# Sequence variants of a nanobody against a Shewanella TfoX C-terminal domain-containing protein

The nanobody covered a largely helical surface of its target, a TfoX C-terminal domain-containing protein from Shewanella. This surface ran along the C-terminal helix, where leucines and alanines lay among acidic residues, and extended to a neighbouring hydrophobic patch from earlier in the chain. All structures and binding outcomes described here were computed, and none was measured.

Target sequence: MNVDKLPGLGPKSTLWLNKIDIVTKDDLEKVGPVLTMIRLEREGFNPGLNMLYALVGAVEGIHWQEVARSRKAELVLALDSARELDKLS

Starting nanobody sequence: QLQLVESGGGLVQAGGSMRLSCAASGSIFFNIMGWHRQAPGKQRELVAAILEAFIYYDDSVKGRFTISRDNTKNTVYLQMNSLKVEDTAVYYCARLAPGSFNSADYWGQGTQVTVSS

Modelled complex:
């Protein structure tokens, strides 16, 4: 399924994801929502937390607002961790 | 409260293989999960870590150990091949703290791995 078909991902998100070779839900699942955020930042985009919530929601089949309500603290910590791992590479 | 339970340890001959499992009581998908080990008289050391597609290995185990996970089972694995006597240790599953690969928020109780010559 192409990412443009996933709830919570609009035309702008789709264009950004396609620039980093994430075209399908399978591509997104292989990279993972958190590392996808890191790759978008490296491409010069400025994705916000709503993008992360949308990516997680797309993978897990959960509405992005529910992700934001219930998972924000976990995901902020995951982003911080991914940024530290990115420095190692 | 997250609980981590290791299994799969035991006695194995040098050159052999062993697979460790770490069952988590809750979701671990967006956490850095790691395997640490502690040999008698030594400090606990990080062996491998995983977050999504990112994987880290200590140099002493690269090419011999493989970390993986199954998010549907909330389980992390450590496949250990070409085992050496110096791999003998208690192996701990951990959820790592942000910004530090040597500290963890949660530890399992550990599983003993003994490699005989």
């Amino acid at each position: 399924m192409n990412v443009d078909k996933l709830p919570g991902l609009g035309p702008k998100s789709t264009l950004w994801l396609n620039k980093i070779d994430i075209v399908t839900k399978d591509d997104l699942e292989k990279v993972g929502p958190v590392l996808t955020m890191i790759r978008l930042e490296r491409e010069g985009f400025n994705p916000g937390l709503n993008m992360l919530y949308a990516l997680v929601g797309a993978v897990e089949g959960i509405h992005w607002q529910e992700v934001a309500r219930s998972r924000k603290a976990e995901l902020v910590l995951a982003l911080d961790s991914a940024r530290e791992l990115d420095k190692l590479s | 409260q997250l609980q981590l339970v290791e299994s799969g340890g035991g006695l194995v001959q040098a050159g052999g293989s062993m697979r460790l499992s770490c069952a988590a009581s809750g979701s671990i998908f967006f956490n850095i999960m790691g395997w640490h080990r502690q040999a008698p008289g030594k400090q606990r050391e990080l062996v491998a870590a995983i977050l999504e597609a990112f994987i880290y290995y200590d140099d002493s185990v690269k090419g011999r150990f493989t970390i993986s996970r199954d998010n549907t089972k909330n389980t992390v694995y450590l496949q250990m091949n070409s085992l050496k006597v110096e791999d003998t240790a208690v192996y701990y599953c951990a959820r790592l703290a942000p910004g530090s690969f040597n500290s963890a928020d949660y530890w399992g109780q550990g599983t003993q791995v003994t490699v005989s010559s």

Residues were numbered sequentially along each chain, without an antibody numbering scheme. In the starting model, nanobody F30 in CDR1 lay against target P33, V34, V56, E74 and L75. In CDR2, E52 hydrogen-bonded to the backbone of target V34 and L35, while L51 and F54 met target L85. In CDR3, P98 contacted target L77, and F101 contacted target L85 and L88. Each design was built from, and compared with, the best sequence at that point, termed the parent sequence.

## 1. I32V and G99Y

With I32V in CDR1 and G99Y in CDR3, predicted binding was greatly improved. Glycine had only grazed target E84, whereas tyrosine lay against target L77 and D80 and hydrogen-bonded to D80. The smaller valine at position 32 kept contact with target S81 but lost L85. An aromatic ring bearing a hydroxyl plausibly suited the adjacent leucine and aspartate, although this design did not separate the two changes. Both entered the parent sequence.

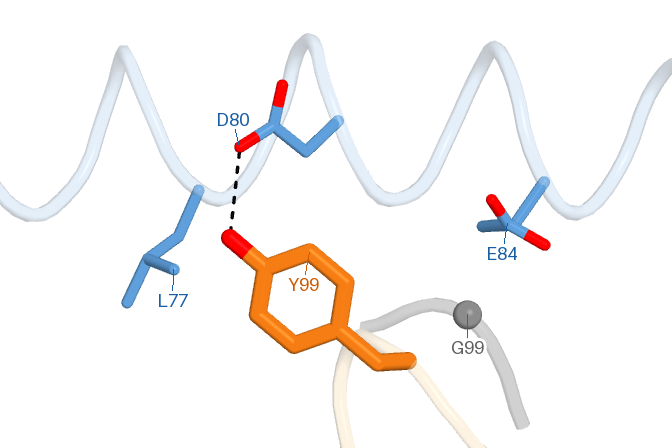
G99Y is shown beside target L77, D80 and E84, with the old side chain in gray, the new one in orange and target residues in blue. In every panel, a dashed line is a polar contact in that particular model; the description keeps to bonds found in a majority of the models.

## 2. A53R

The CDR2 change A53R was predicted to be neutral. Alanine had made marginal contact with target V31 and L35. Arginine rested on L35 and hydrogen-bonded to the backbone of target K30, but the cost of ordering a long, charged side chain may have offset these gains. The parent sequence kept A53.

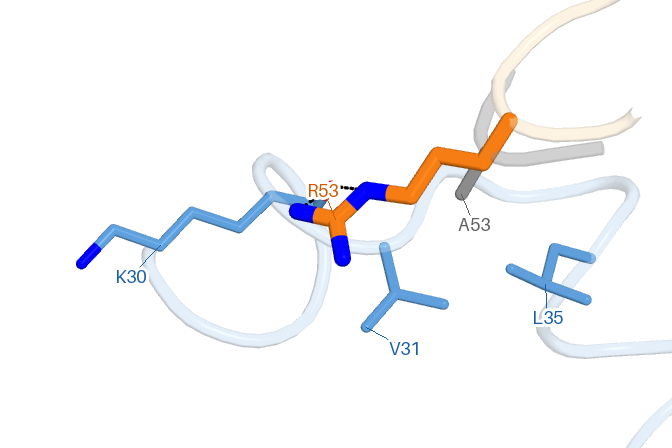
A53R is shown with target K30, V31 and L35.

## 3. E52D

Shortening a CDR2 side chain through E52D reduced predicted binding. Aspartate preserved the hydrogen bonds to the backbone of target V34 and L35, and exchanged contact with target P33 for contact with L35. The shorter side chain may have reached the backbone with poorer geometry, though the contacts alone did not establish this. Glutamate was retained.

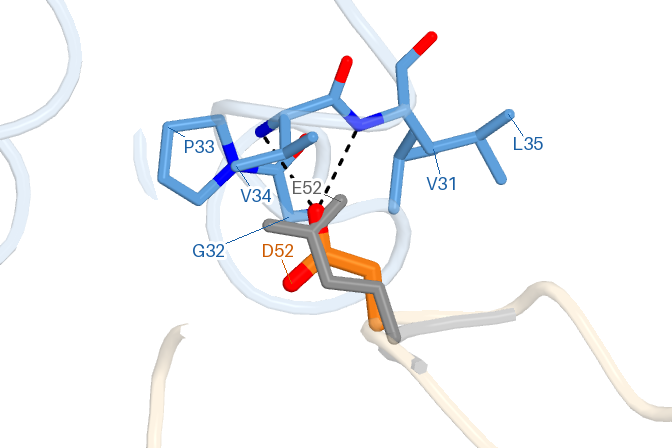
E52D is shown against the target segment from V31 to L35.

## 4. Y99E

Y99E, in CDR3, was predicted to be strongly deleterious. Packing against target L77 and D80 and the hydrogen bond to D80 disappeared, leaving only a faint contact with target E84. Nanobody P98 also parted from L77. Glutamate offered no ring to cover the leucine and was probably repelled by this acidic stretch of helix. Tyrosine stayed in the parent sequence.

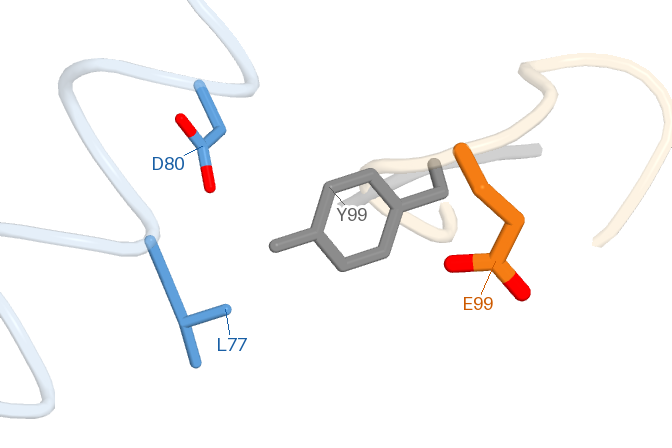
Y99E is shown with target L77 and D80.

## 5. F30Y

Adding a hydroxyl in CDR1 through F30Y left predicted binding essentially unchanged. The ring still lay against target V34, V56, E74 and L75, losing P33 but gaining a hydrogen bond to target E60. The site appeared to accept either aromatic residue, with the new bond perhaps only repaying the removal of water from the hydroxyl. F30 was kept.

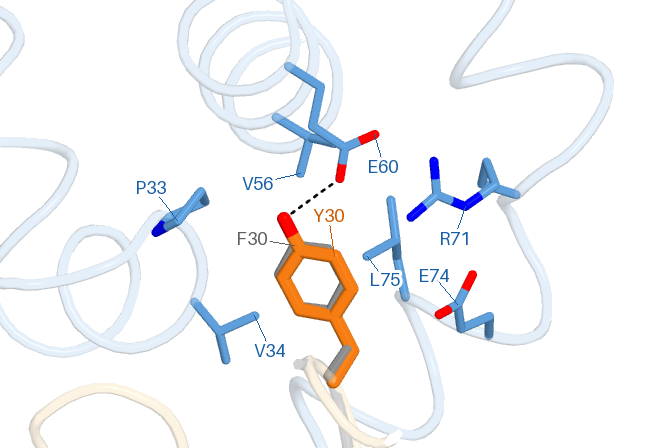
F30Y is shown among target residues including V34, V56, E60, E74 and L75.

## 6. A49K

After the change A49K, at the start of CDR2, predicted binding was sharply reduced. Lysine, like alanine, only brushed target L85. Elsewhere, nanobody F54 lost target D86 and nanobody Y56 lost target L88, although L51 and E52 gained target L85 and L35, respectively. These shifts suggested that the long, charged side chain disturbed the seating of CDR2. The change was discarded.

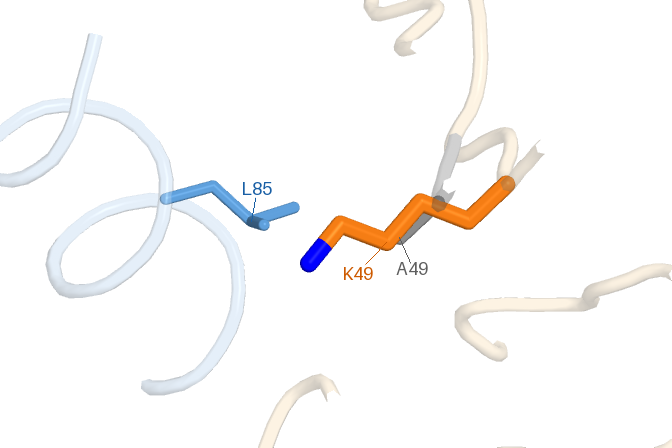
A49K is shown near target L85.

## 7. P98Q

The CDR3 change P98Q was predicted to be deleterious. Both residues contacted target L77, but a backbone hydrogen bond to target S81 gave way to a hydrogen bond from glutamine to target D80. Proline restricts backbone motion and may have held the loop in a shape suited to the helix. It remained in the parent sequence.

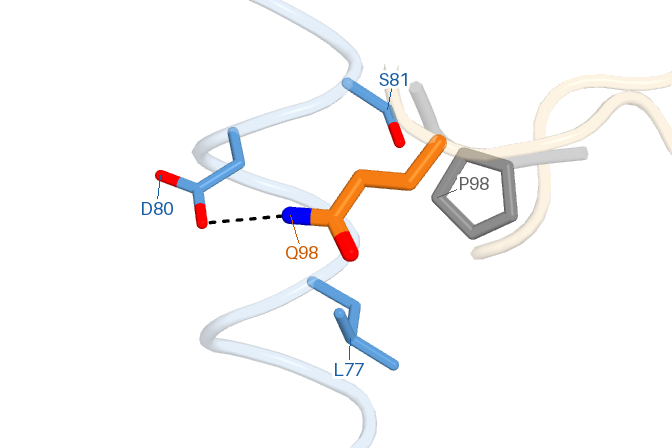
P98Q is shown with target L77, D80 and S81.

## 8. S100N

S100N, in CDR3, improved predicted binding. Neither serine nor asparagine made a persistent contact with the target, so the contacts did not explain the result. An effect on the conformation of the loop between nanobody Y99 and F101 was one possibility. N100 was carried forward.

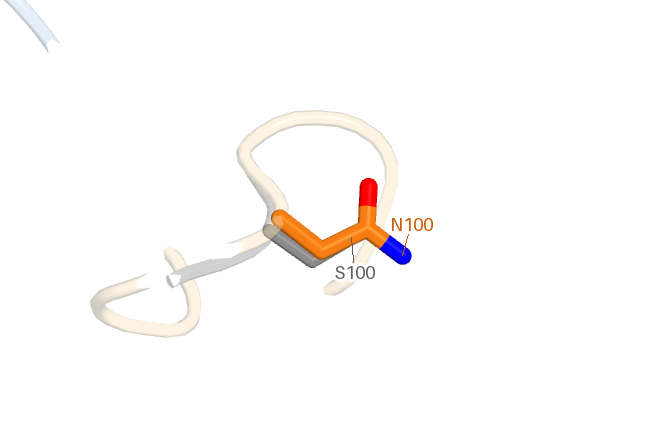
S100N is shown with no target residue close enough to be drawn.

## 9. I55T

Predicted binding was about the same with I55T in CDR2. Isoleucine had only skimmed target S89, and threonine had no consistent target partner. Nanobody L51 lost target S81, and nanobody F54 lost target I38 and A82, without evident cost. Position 55 seemed peripheral to the interface, and the parent sequence was left as it was.

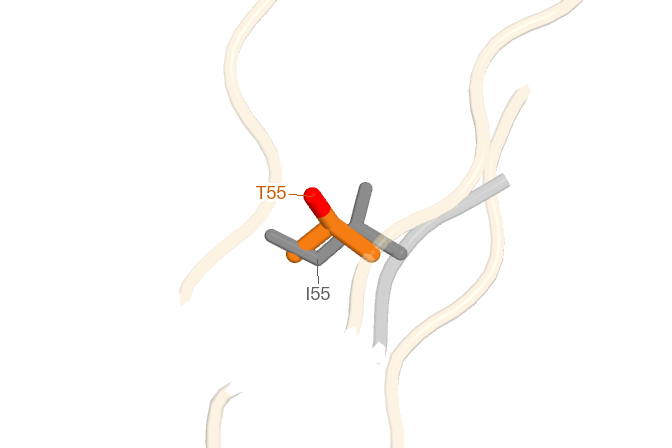
I55T is shown without target residues, as none lay near enough.

## 10. Y56M and F101N

Together, Y56M in CDR2 and F101N in CDR3 were predicted to be deleterious. Methionine kept the tyrosine's contact with target L88 and added L85. Phenylalanine had covered target E84, L85 and L88, whereas asparagine scarcely reached L88. Removing a ring from these leucines was a plausible cause, but contacts also shifted in CDR1 and elsewhere in CDR2, and the changes were not tested separately. Neither was retained.

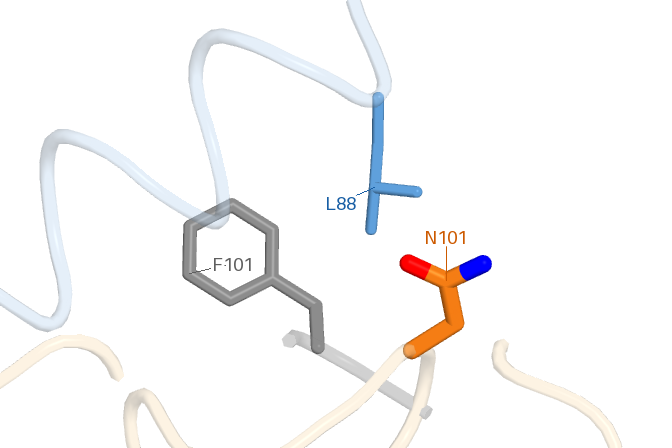
F101N is shown beside target L88, with the old nanobody superimposed on the new pose.

## 11. Y56I

Y56I, in CDR2, was predicted to be neutral. Isoleucine maintained contact with target L88 and added L85 and S89, while nanobody F54 gained target S89 but lost I38 and A82. An aliphatic side chain thus appeared to serve about as well as a ring at this leucine-rich end of the helix. The parent sequence kept Y56.

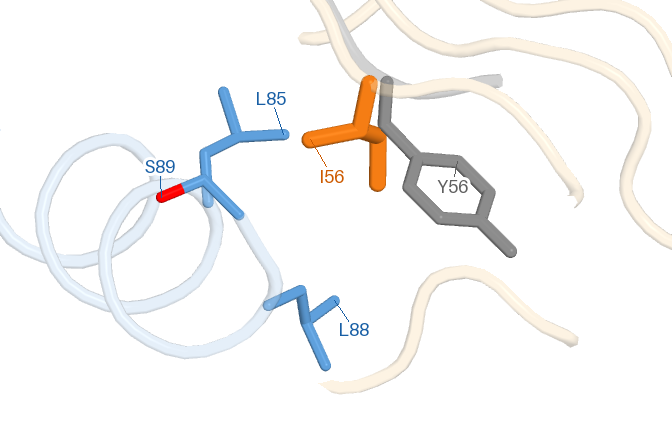
Y56I is shown with target L85, L88 and S89.

## 12. E52N

With the CDR2 change E52N, predicted binding was greatly reduced. Glutamate had lain against target G32, P33 and V34 and hydrogen-bonded to the backbone of V34 and L35. Asparagine kept only a tenuous contact with V34, and nanobody F30 lost target V56. Backbone NH groups at the start of a helix favor a carboxylate, which a shorter, neutral amide probably could not replace. E52 was kept.

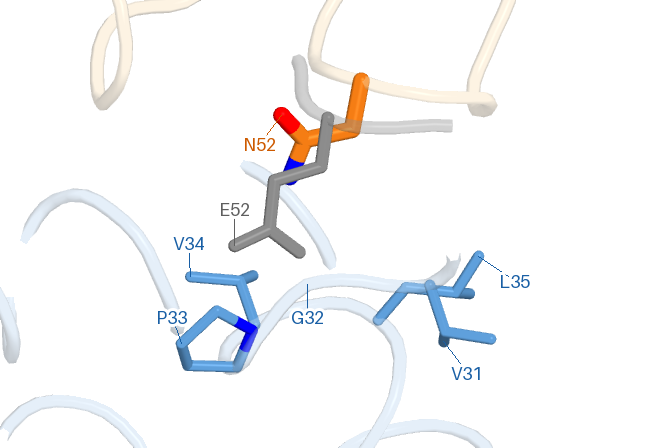
E52N is shown with target V31, G32, P33, V34 and L35.

## 13. I55N

The design carrying I55N in CDR2 showed no appreciable change in predicted binding. Asparagine, like isoleucine, made only glancing contact with target S89. Together with the threonine variant, this suggested that position 55 did not need to be hydrophobic. The change was not adopted.

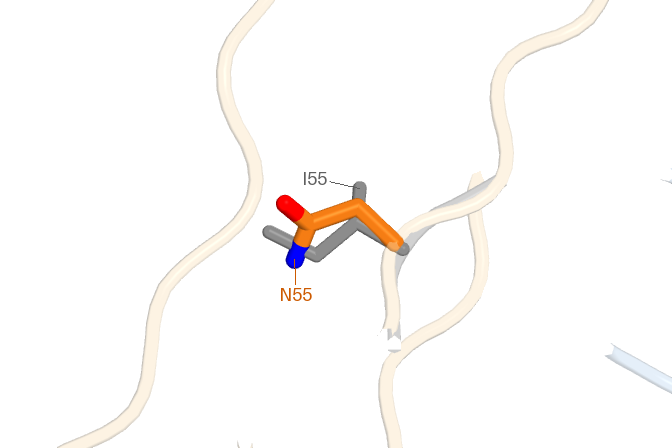
I55N is shown with no target residue within drawing range.

## 14. F30P and E52D

Combining F30P in CDR1 with E52D in CDR2 reduced predicted binding. Proline kept target E74 and L75 and added A78, but lost V34 and V56. Nanobody F29 gained contact with target V34 and L75, perhaps partly replacing the missing ring. Aspartate again preserved the backbone hydrogen bonds while losing target P33. Because E52D alone had been predicted to be deleterious, the effect of proline remained uncertain. Both changes were set aside.

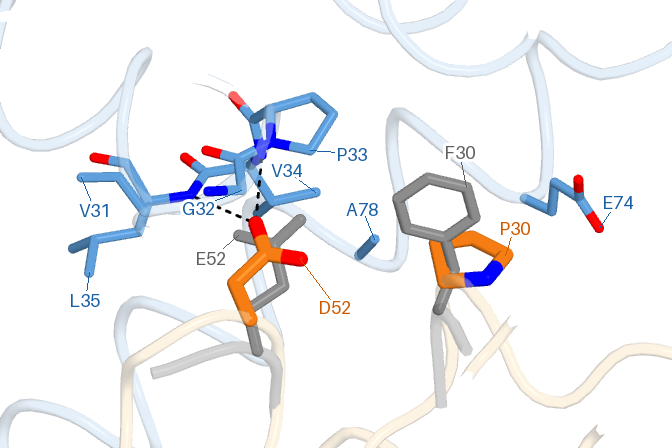
F30P and E52D are shown with target V31 to L35, E74 and A78.

## 15. F54L

F54L, in CDR2, was predicted to be beneficial. Leucine retained contact with target L35, A82, L85 and D86, giving up only I38. Nanobody V32 gained target L85, while nanobody L51 lost target S81. The smaller hydrophobic side chain may have fitted more easily between the target helices, although the contacts offered no clear explanation. L54 joined the parent sequence.

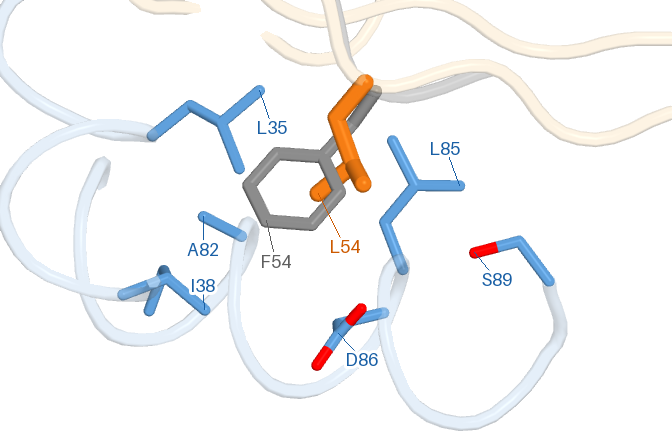
F54L is shown among target L35, I38, A82, L85, D86 and S89.

## 16. A49F

Introducing A49F in CDR2 severely reduced predicted binding. Phenylalanine pressed against target L85, which alanine had hardly reached, but nanobody V32, L54 and Y56 lost target L85, D86 and L88, respectively. Lysine at this position had also cost the D86 and L88 contacts, suggesting that bulk, whether charged or hydrophobic, displaced neighbouring residues. Alanine was retained.

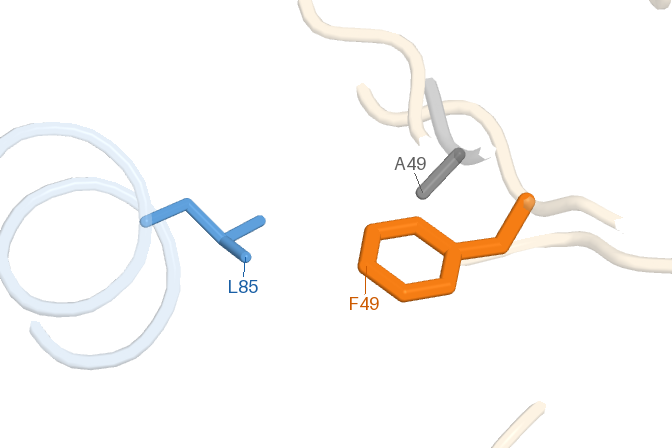
A49F is shown beside target L85.

## 17. F30D and E52W

The pairing of F30D in CDR1 with E52W in CDR2 was predicted to be highly deleterious. Aspartate gave up the ring's packing against target V34, V56, E74 and L75 and placed a negative charge near E74. Tryptophan lay against target V34 and L35 without the glutamate's hydrogen bonds to their backbone. Either change could have contributed, and neither was carried forward.

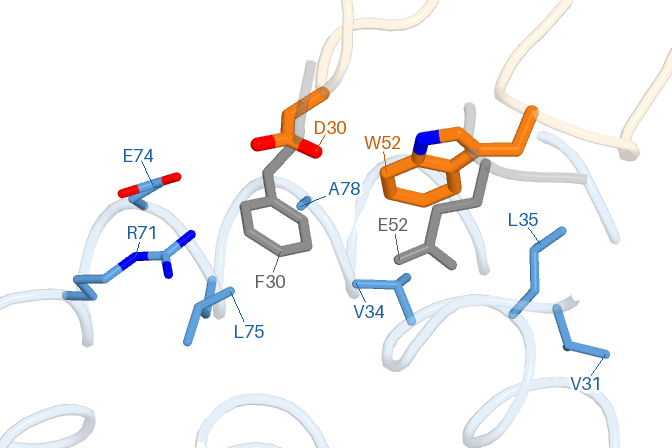
F30D and E52W are shown with target residues including V34, L35, E74 and L75.

## Final sequence and interface preferences

Design 15 ranked highest overall and differed from the starting sequence by I32V, F54L, G99Y and S100N. Its predicted binding was greatly improved over the start, and its interface was modelled with confidence.

Final nanobody sequence: QLQLVESGGGLVQAGGSMRLSCAASGSIFFNVMGWHRQAPGKQRELVAAILEALIYYDDSVKGRFTISRDNTKNTVYLQMNSLKVEDTAVYYCARLAPYNFNSADYWGQGTQVTVSS

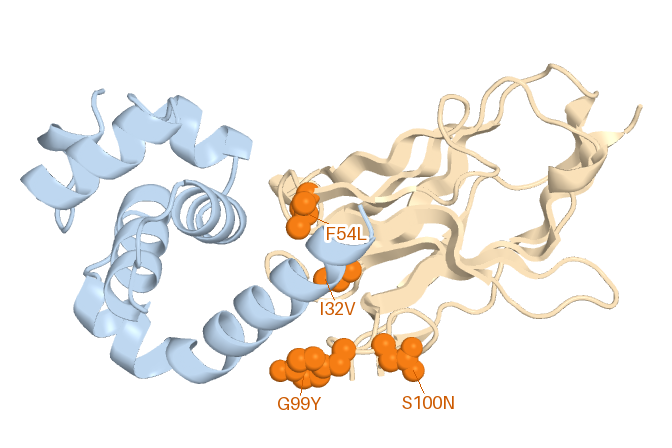
The final complex is shown with the target in pale blue, the nanobody in pale orange and the side chains that differ from the start as orange spheres.

The predictions favored a broadly hydrophobic interface with well-placed polar anchors. Nanobody position 52 was best served by glutamate, bonded to the backbone of target V34 and L35, and position 99 by tyrosine, spanning target L77 and D80. Around these anchors, the models favored an aromatic ring at position 30 against target V34, V56 and L75, leucine at 54 between target L35 and L85, and proline at 98 against target L77. Nanobody V32 and F101 also covered the C-terminal helix, though their individual contributions were not isolated. Asparagine was preferred to serine at 100 without any lasting target contact, and positions 53, 55 and 56 tolerated the single changes tried.

The predictions disfavored bulky residues at nanobody position 49, a shortened or uncharged side chain at 52, and an acid at 99 or, less certainly, at 30, both of which faced acidic target residues. An added hydrogen bond or contact was not in itself enough to improve predicted binding, particularly when it came at the expense of existing ones.